# Substitutions in a nanobody designed against NPr

The target was NPr, an HPr-related protein of the bacterial phosphotransferase system: MDKVCRKLIIRNKLGLHARAATKLAQLTQEFESDITVTQGEQCVNAASVMCLMLLASQQGKTVEVCAEGKDAQAALDAVSALFEDRFEEDE

The starting nanobody was: EVQLVESGGGLVQPGRSLTLSCAASGFTFLINAMGWYRQAPGKQRELVAAINSVRTVYADSVKGRFTISRDNAKNSIYLQMNSLRPEDTALYYCAAYTDGEEDEEYWGQGTQVTVSS

The site centred on a largely hydrophobic helical stretch of NPr, including Val49, Met50, Met53 and Leu54. The nanobody covered it with framework residues Tyr37 and Leu47 and its second binding loop, CDR2. The third loop, CDR3, reached NPr's polar Asn45 and Ser48, while framework Gln44 hydrogen-bonded to NPr's Gln26.

All structures and effects of substitutions were inferred from computation, not measured. Each mutant was compared with its parent, the best design up to that point. Residues belong to the nanobody unless assigned to NPr, and numbering is sequential rather than by antibody convention.

## Val52, Gly57 and His97

Valine in place of Asn52, glycine in place of Val57 and histidine in place of Tyr97 gave a poorer predicted binder. Asn52 had rested against NPr's Leu54, Val57 against its Met53 and Leu54, and Tyr97 against its Asn45 and Cys51. The mutant could not be placed reliably, perhaps because smaller side chains covered less of this surface.

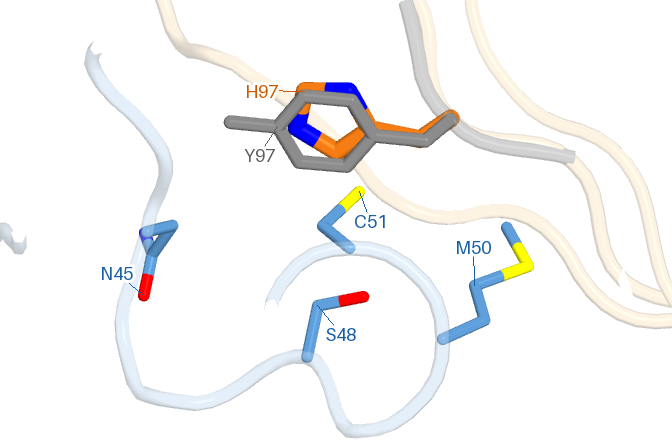
Histidine (orange) in place of Tyr97 (gray), overlaid on the parent's pose, with NPr's Asn45 and Cys51 (blue). Each close-up shows one of several predicted models, with close polar atoms joined by dashes; the discussion ignores those that don't recur across predictions.

## Tyr33 and Met105

With tyrosine in place of Ala33 and methionine in place of Glu105, the mutant scored far below the parent. Its position on NPr was uncertain. Ala33, in CDR1, had only grazed the helix, whereas Glu105 had hydrogen-bonded to NPr's Ser48, a role that suits methionine poorly.

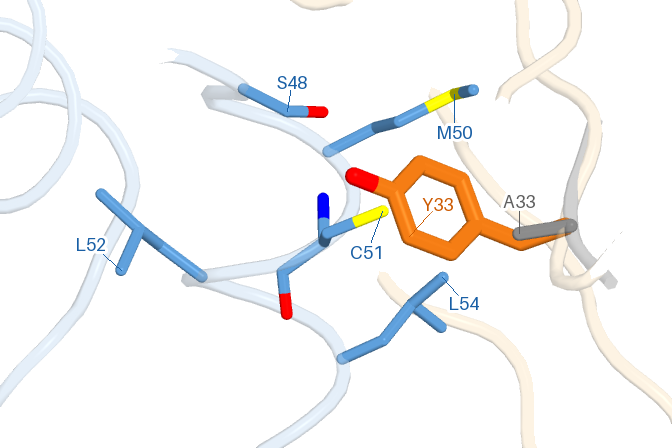
Tyrosine in place of Ala33, overlaid on the parent's pose near NPr's Met50, Cys51 and Leu54.

## Leu51, Val52 and Asn55

Leucine in place of Ile51, valine in place of Asn52 and asparagine in place of Arg55 were predicted to be very damaging together. All three CDR2 residues had met NPr's Leu54, Ile51 only faintly. Arg55 had hydrogen-bonded to that residue's backbone and leaned on NPr's Ala56. No dependable complex emerged, and the shorter asparagine may have lacked the necessary reach.

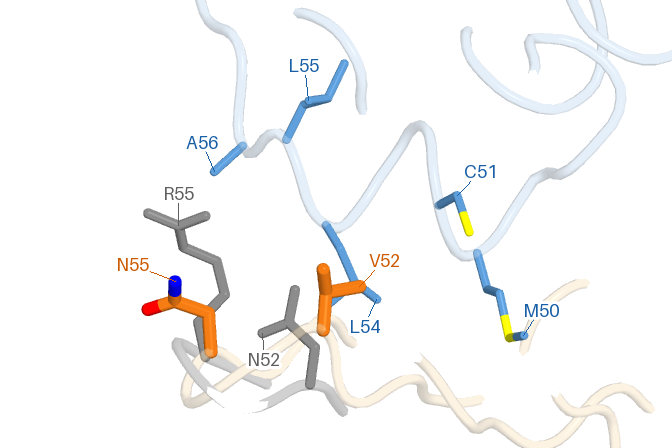
Asn55 and Val52, superimposed on the parent's pose beside NPr's Leu54 and Ala56.

## Ser35, Asn97 and Met105

A mutant carrying serine in place of Gly35, asparagine in place of Tyr97 and methionine in place of Glu105 was predicted to bind far more weakly. Gly35 had merely brushed NPr's Met50. The new arrangement was unclear, but CDR3 had given up both its ring against NPr's Cys51 and its carboxylate at NPr's Ser48.

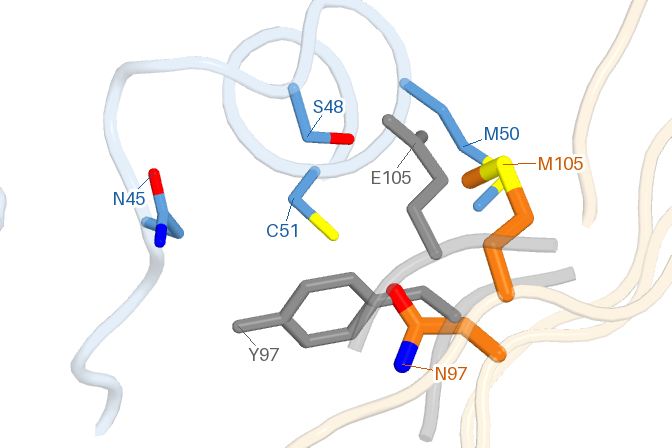
Asn97 and Met105 with NPr's Asn45, Ser48 and Cys51.

## Tyr50, Leu52 and Trp105

Tyrosine in place of Ala50, leucine in place of Asn52 and tryptophan in place of Glu105 made a much poorer predicted binder. Ala50 had nestled against NPr's Met50 and Leu54, where a ring may not fit, and tryptophan removed the acidic partner of NPr's Ser48. Without a trustworthy structure, crowding remained a guess.

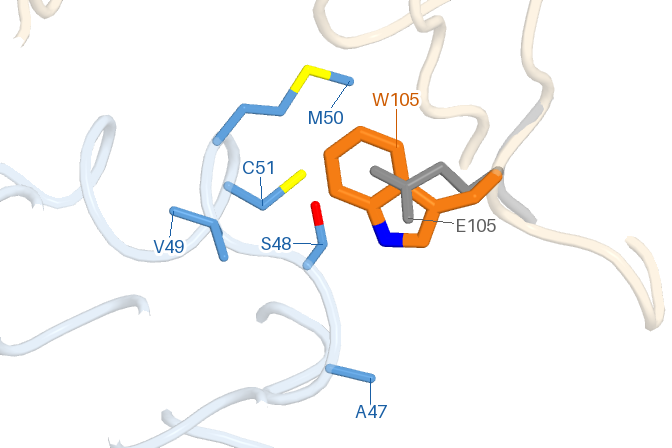
Tryptophan in place of Glu105, laid over the parent's pose near NPr's Ser48 and Met50.

## Val33, Pro52 and Arg97

The combination of valine in place of Ala33, proline in place of Asn52 and arginine in place of Tyr97 scored far below the parent. It had no well-defined placement. Proline could have distorted CDR2 beside NPr's Leu54, while arginine put a flexible, charged chain where a flat ring had met NPr's Cys51.

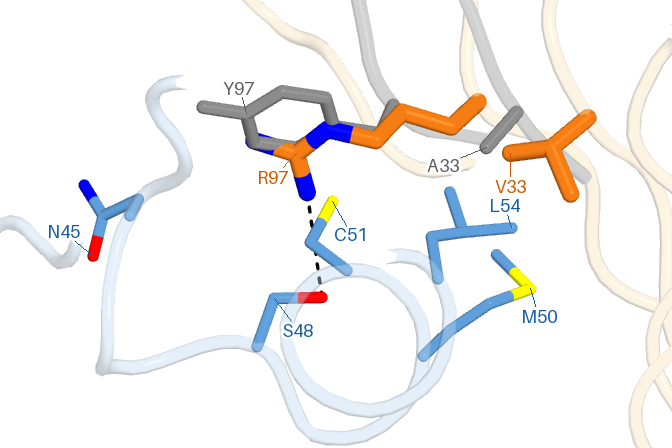
Arg97 and Val33 with NPr's Asn45, Cys51 and Leu54.

## His35, Asp52 and Phe97

Much weaker binding was predicted for histidine in place of Gly35, aspartate in place of Asn52 and phenylalanine in place of Tyr97. The ring at 97 survived, yet the complex was unresolved. Added bulk near NPr's Met50, a charge beside its Leu54 or the missing tyrosine hydroxyl could each have contributed.

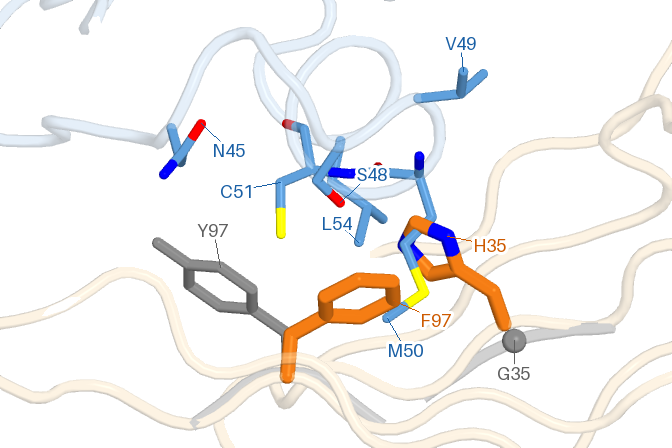
Phe97 and His35, overlaid on the parent's pose with NPr's Asn45, Met50 and Cys51.

## Leu33, Lys52 and Ile97

Leucine in place of Ala33, lysine in place of Asn52 and isoleucine in place of Tyr97 were predicted to be highly damaging. The new contacts could not be assigned. Lysine may have been a poor neighbour for NPr's nonpolar Leu54, and branched isoleucine could not offer tyrosine's flat face to NPr's Asn45 and Cys51.

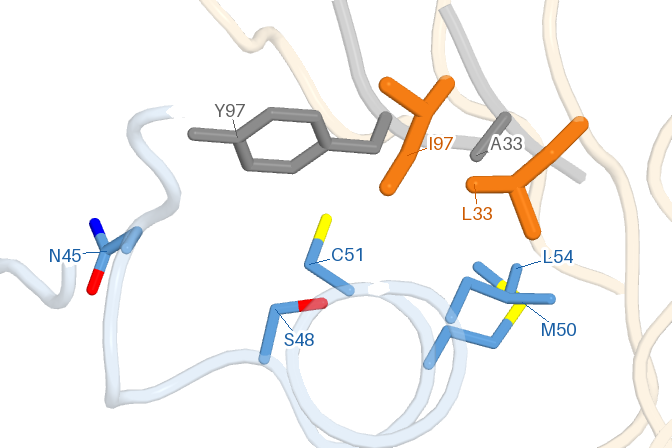
Ile97 and Leu33 with NPr's Asn45, Cys51 and Leu54.

## Tyr57, Asn58 and Tyr104

Tyrosine in place of Val57, asparagine in place of Tyr58 and tyrosine in place of Glu104 were predicted to be tolerated, scoring about level with the parent. Position 57 kept NPr's Met53 but lost its Leu54, position 58 gave up a faint contact, and Ala95 no longer pressed on NPr's Met50. In return, Tyr104 met NPr's Asn45 and Tyr97 hydrogen-bonded to that residue's backbone. Gains and losses apparently cancelled, and the substitutions were not kept.

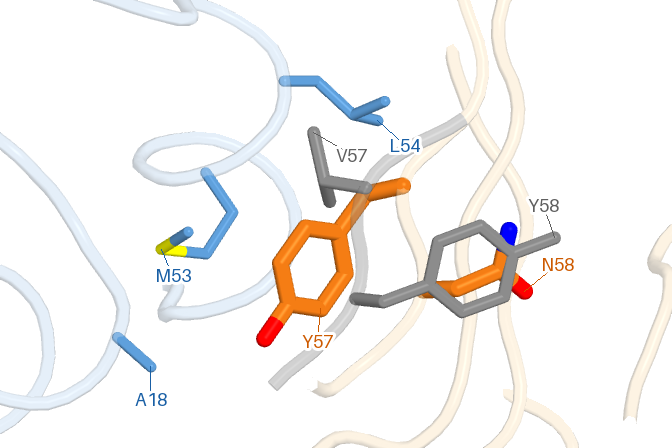
Tyr57 and Asn58 with NPr's Ala18, Met53 and Leu54.

## Trp33, Thr57 and Leu96

With tryptophan in place of Ala33, threonine in place of Val57 and leucine in place of Ala96, the nanobody was a far poorer predicted binder. No convincing fit was found. Both alanines had skimmed NPr's Met50 and may have had little room to grow, while threonine brought a hydroxyl to the greasy contact with NPr's Met53 and Leu54.

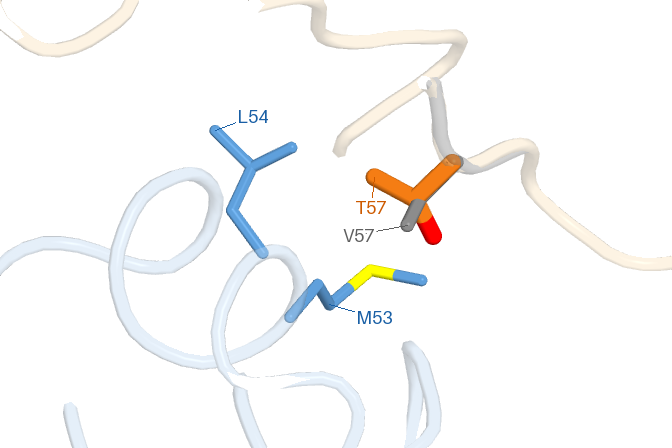
Threonine in place of Val57, superimposed on the parent's pose beside NPr's Met53 and Leu54.

## Arg102 and Arg104

Arginine in place of both Glu102 and Glu104 scored above the starting design, and this mutant became the parent. Neither CDR3 position touched NPr consistently before or after, so direct contacts did not explain the gain. The NPr sequence carries more acidic than basic residues, and a less negative loop may have suited it better.

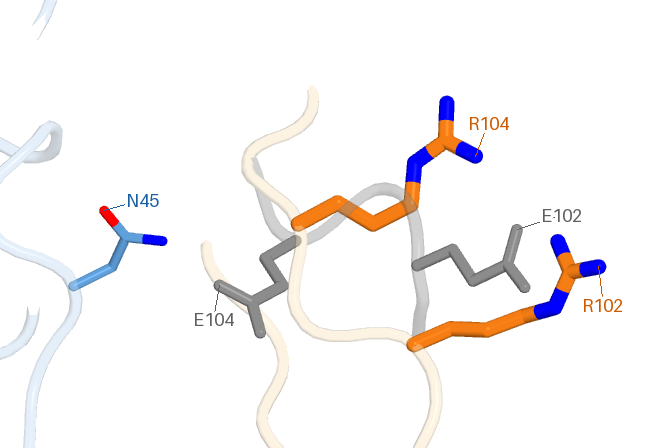
Arg102 and Arg104 with NPr's Asn45.

## Arg99 and Asp105

Arginine in place of Asp99, together with aspartate in place of Glu105, was predicted to be advantageous, and both were carried forward. Where Asp99 had made no lasting contact, Arg99 lay against NPr's Cys43 and hydrogen-bonded to its backbone. The shorter Asp105 preserved the bond to NPr's Ser48 and now sat against that serine instead of NPr's Met50. Either substitution, or both, could have supplied the benefit.

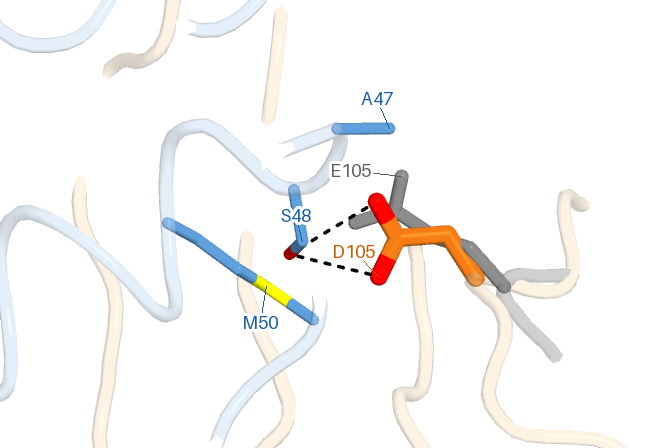
Aspartate in place of Glu105, with NPr's Ala47, Ser48 and Met50.

## Phe97, Ser103 and Leu105

Phenylalanine in place of Tyr97, serine in place of Asp103 and leucine in place of Asp105 scored far below the parent. By now Tyr97 was hydrogen-bonded to the backbone of NPr's Asn45, and the backbone of Asp103 also bonded to that residue. The mutant's orientation was unreliable, plausibly because it lacked both the tyrosine hydroxyl and the carboxylate facing NPr's Ser48.

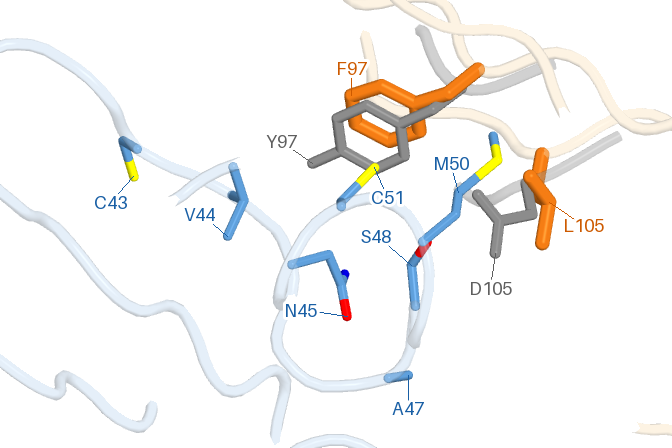
Phe97 and Leu105 with NPr's Asn45, Ser48 and Cys51.

## Phe105

Phenylalanine in place of Asp105, with nothing else changed, made a much poorer predicted binder. The ring lay against NPr's Asn45 and Ser48 but could not reproduce aspartate's hydrogen bond. Tyr97 also lost its hold on both residues, including its backbone bond. This suggested that a bulky nonpolar group here disrupted a neighbour's interactions as well as its own.

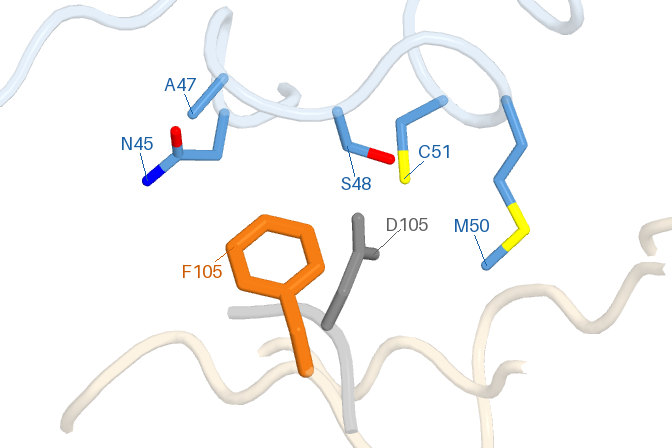
Phenylalanine in place of Asp105, with NPr's Asn45 and Ser48.

## Arg54, Tyr101 and Ser103

The mutant with arginine in place of Val54, tyrosine in place of Glu101 and serine in place of Asp103 was predicted to bind more tightly, and became the parent. Valine had scarcely reached NPr's Gln42, whereas the longer arginine lay against it and formed a hydrogen bond. Position 101 still had no regular partner, and Ser103 kept the backbone bond to NPr's Asn45. The new contact and the removal of two negative charges were both plausible contributors.

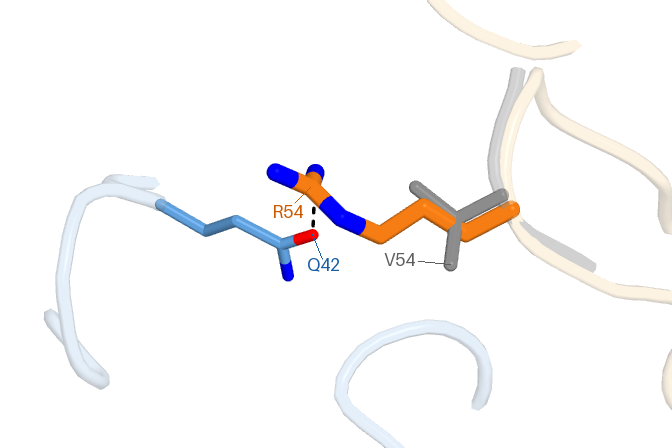
Arginine in place of Val54, with NPr's Gln42.

## Leu57 and Thr103

Leucine in place of Val57 and threonine in place of Ser103 were predicted to be severely damaging. Each added just one carbon, yet the nanobody no longer had a clear seat. Leucine may have fitted differently against NPr's Met53 and Leu54, or branched threonine may have shifted the backbone bonded to NPr's Asn45. Size at 57 alone seemed an unlikely cause, since tyrosine had been tolerated in another combination.

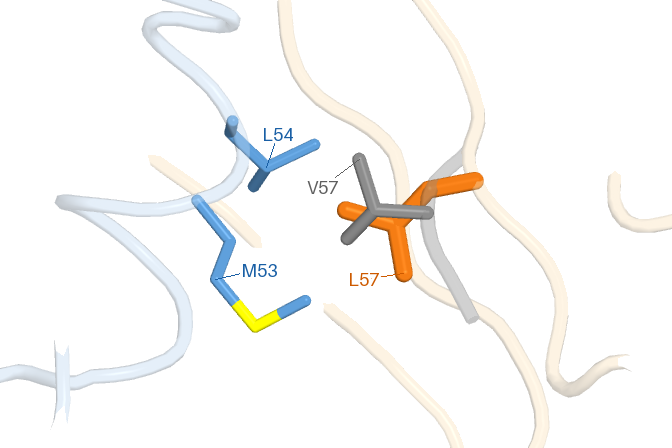
Leucine in place of Val57, with NPr's Met53 and Leu54.

## Tyr33 and Met96

With tyrosine in place of Ala33 and methionine in place of Ala96, the mutant scored far below the parent. Tyr33 went well beyond alanine's glancing contacts, hydrogen-bonding to NPr's Gln42 and pressing on its Cys51 and Leu54, while position 96 remained marginal. However, packing was lost between Arg54 and NPr's Gln42, Ala95 and NPr's Met50, and Asp105 and NPr's Ser48. The added bulk seemed to gain local contacts at the expense of the wider fit.

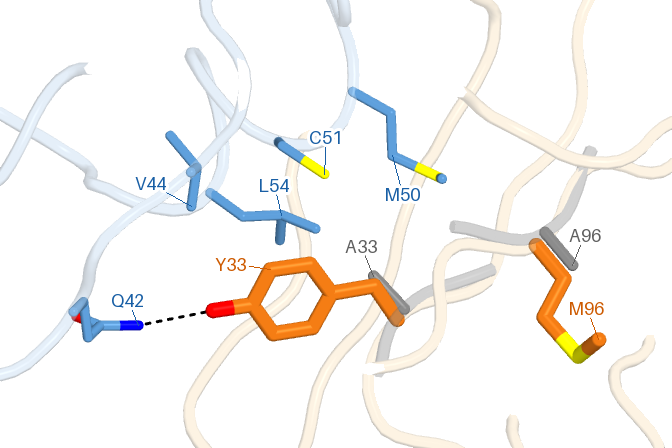
Tyr33 and Met96 with NPr's Gln42, Met50, Cys51 and Leu54.

## Val98

Valine in place of Thr98 produced a better predicted binder and was kept. Neither side chain made persistent contact with NPr, but Arg102 now reached NPr's Asp34. Exchanging a hydroxyl for a methyl group may have acted indirectly, by adjusting the shape of CDR3.

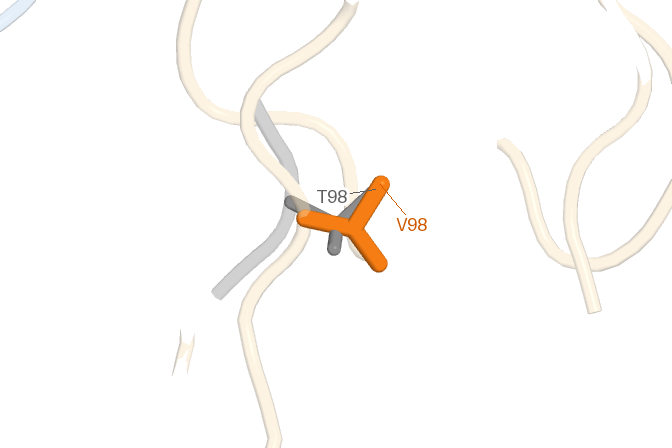
Valine in place of Thr98, with no NPr residue near enough to show.

## The final design

The Val98 mutant was the best overall and scored far above the start. It also carried Arg54, Arg99, Tyr101, Arg102, Ser103, Arg104 and Asp105.

Its sequence was: EVQLVESGGGLVQPGRSLTLSCAASGFTFLINAMGWYRQAPGKQRELVAAINSRRTVYADSVKGRFTISRDNAKNSIYLQMNSLRPEDTALYYCAAYVRGYRSRDYWGQGTQVTVSS

Its confidently modelled interface retained the original hydrophobic core and included a salt bridge from Arg102 to NPr's Asp34. Arg99's earlier bond to NPr's Cys43 was no longer among the contacts.

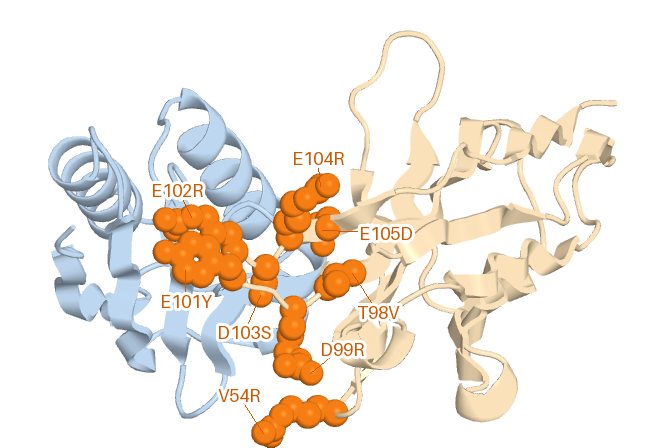
The final complex, with NPr pale blue, the nanobody pale orange and the substituted side chains as orange spheres.

## What NPr wants from a binder

The predictions favored close, mostly nonpolar cover for NPr's Val49, Met50, Met53 and Leu54: aromatic Tyr37, aliphatic Leu47 and Val57, and small Ala50 and Ala95, with Asn52 alongside. Tyr37 and Arg55 added hydrogen bonds to the helix backbone.

Around that core, they favored polar partners: Tyr97 and the backbone of residue 103 for NPr's Asn45, a short carboxylate at 105 for its Ser48, and Gln44 for its Gln26. Long arginines at 54 and 102 reached NPr's Gln42 and Asp34, and a less acidic CDR3 with valine at 98 was preferred.

The clearest thing to avoid was a bulky nonpolar residue at 105. Enlarging Ala33, Gly35, Ala50 or Ala96, or replacing Asn52, Arg55 or Tyr97, also accompanied weaker predicted binding, though these changes were only tried in combinations.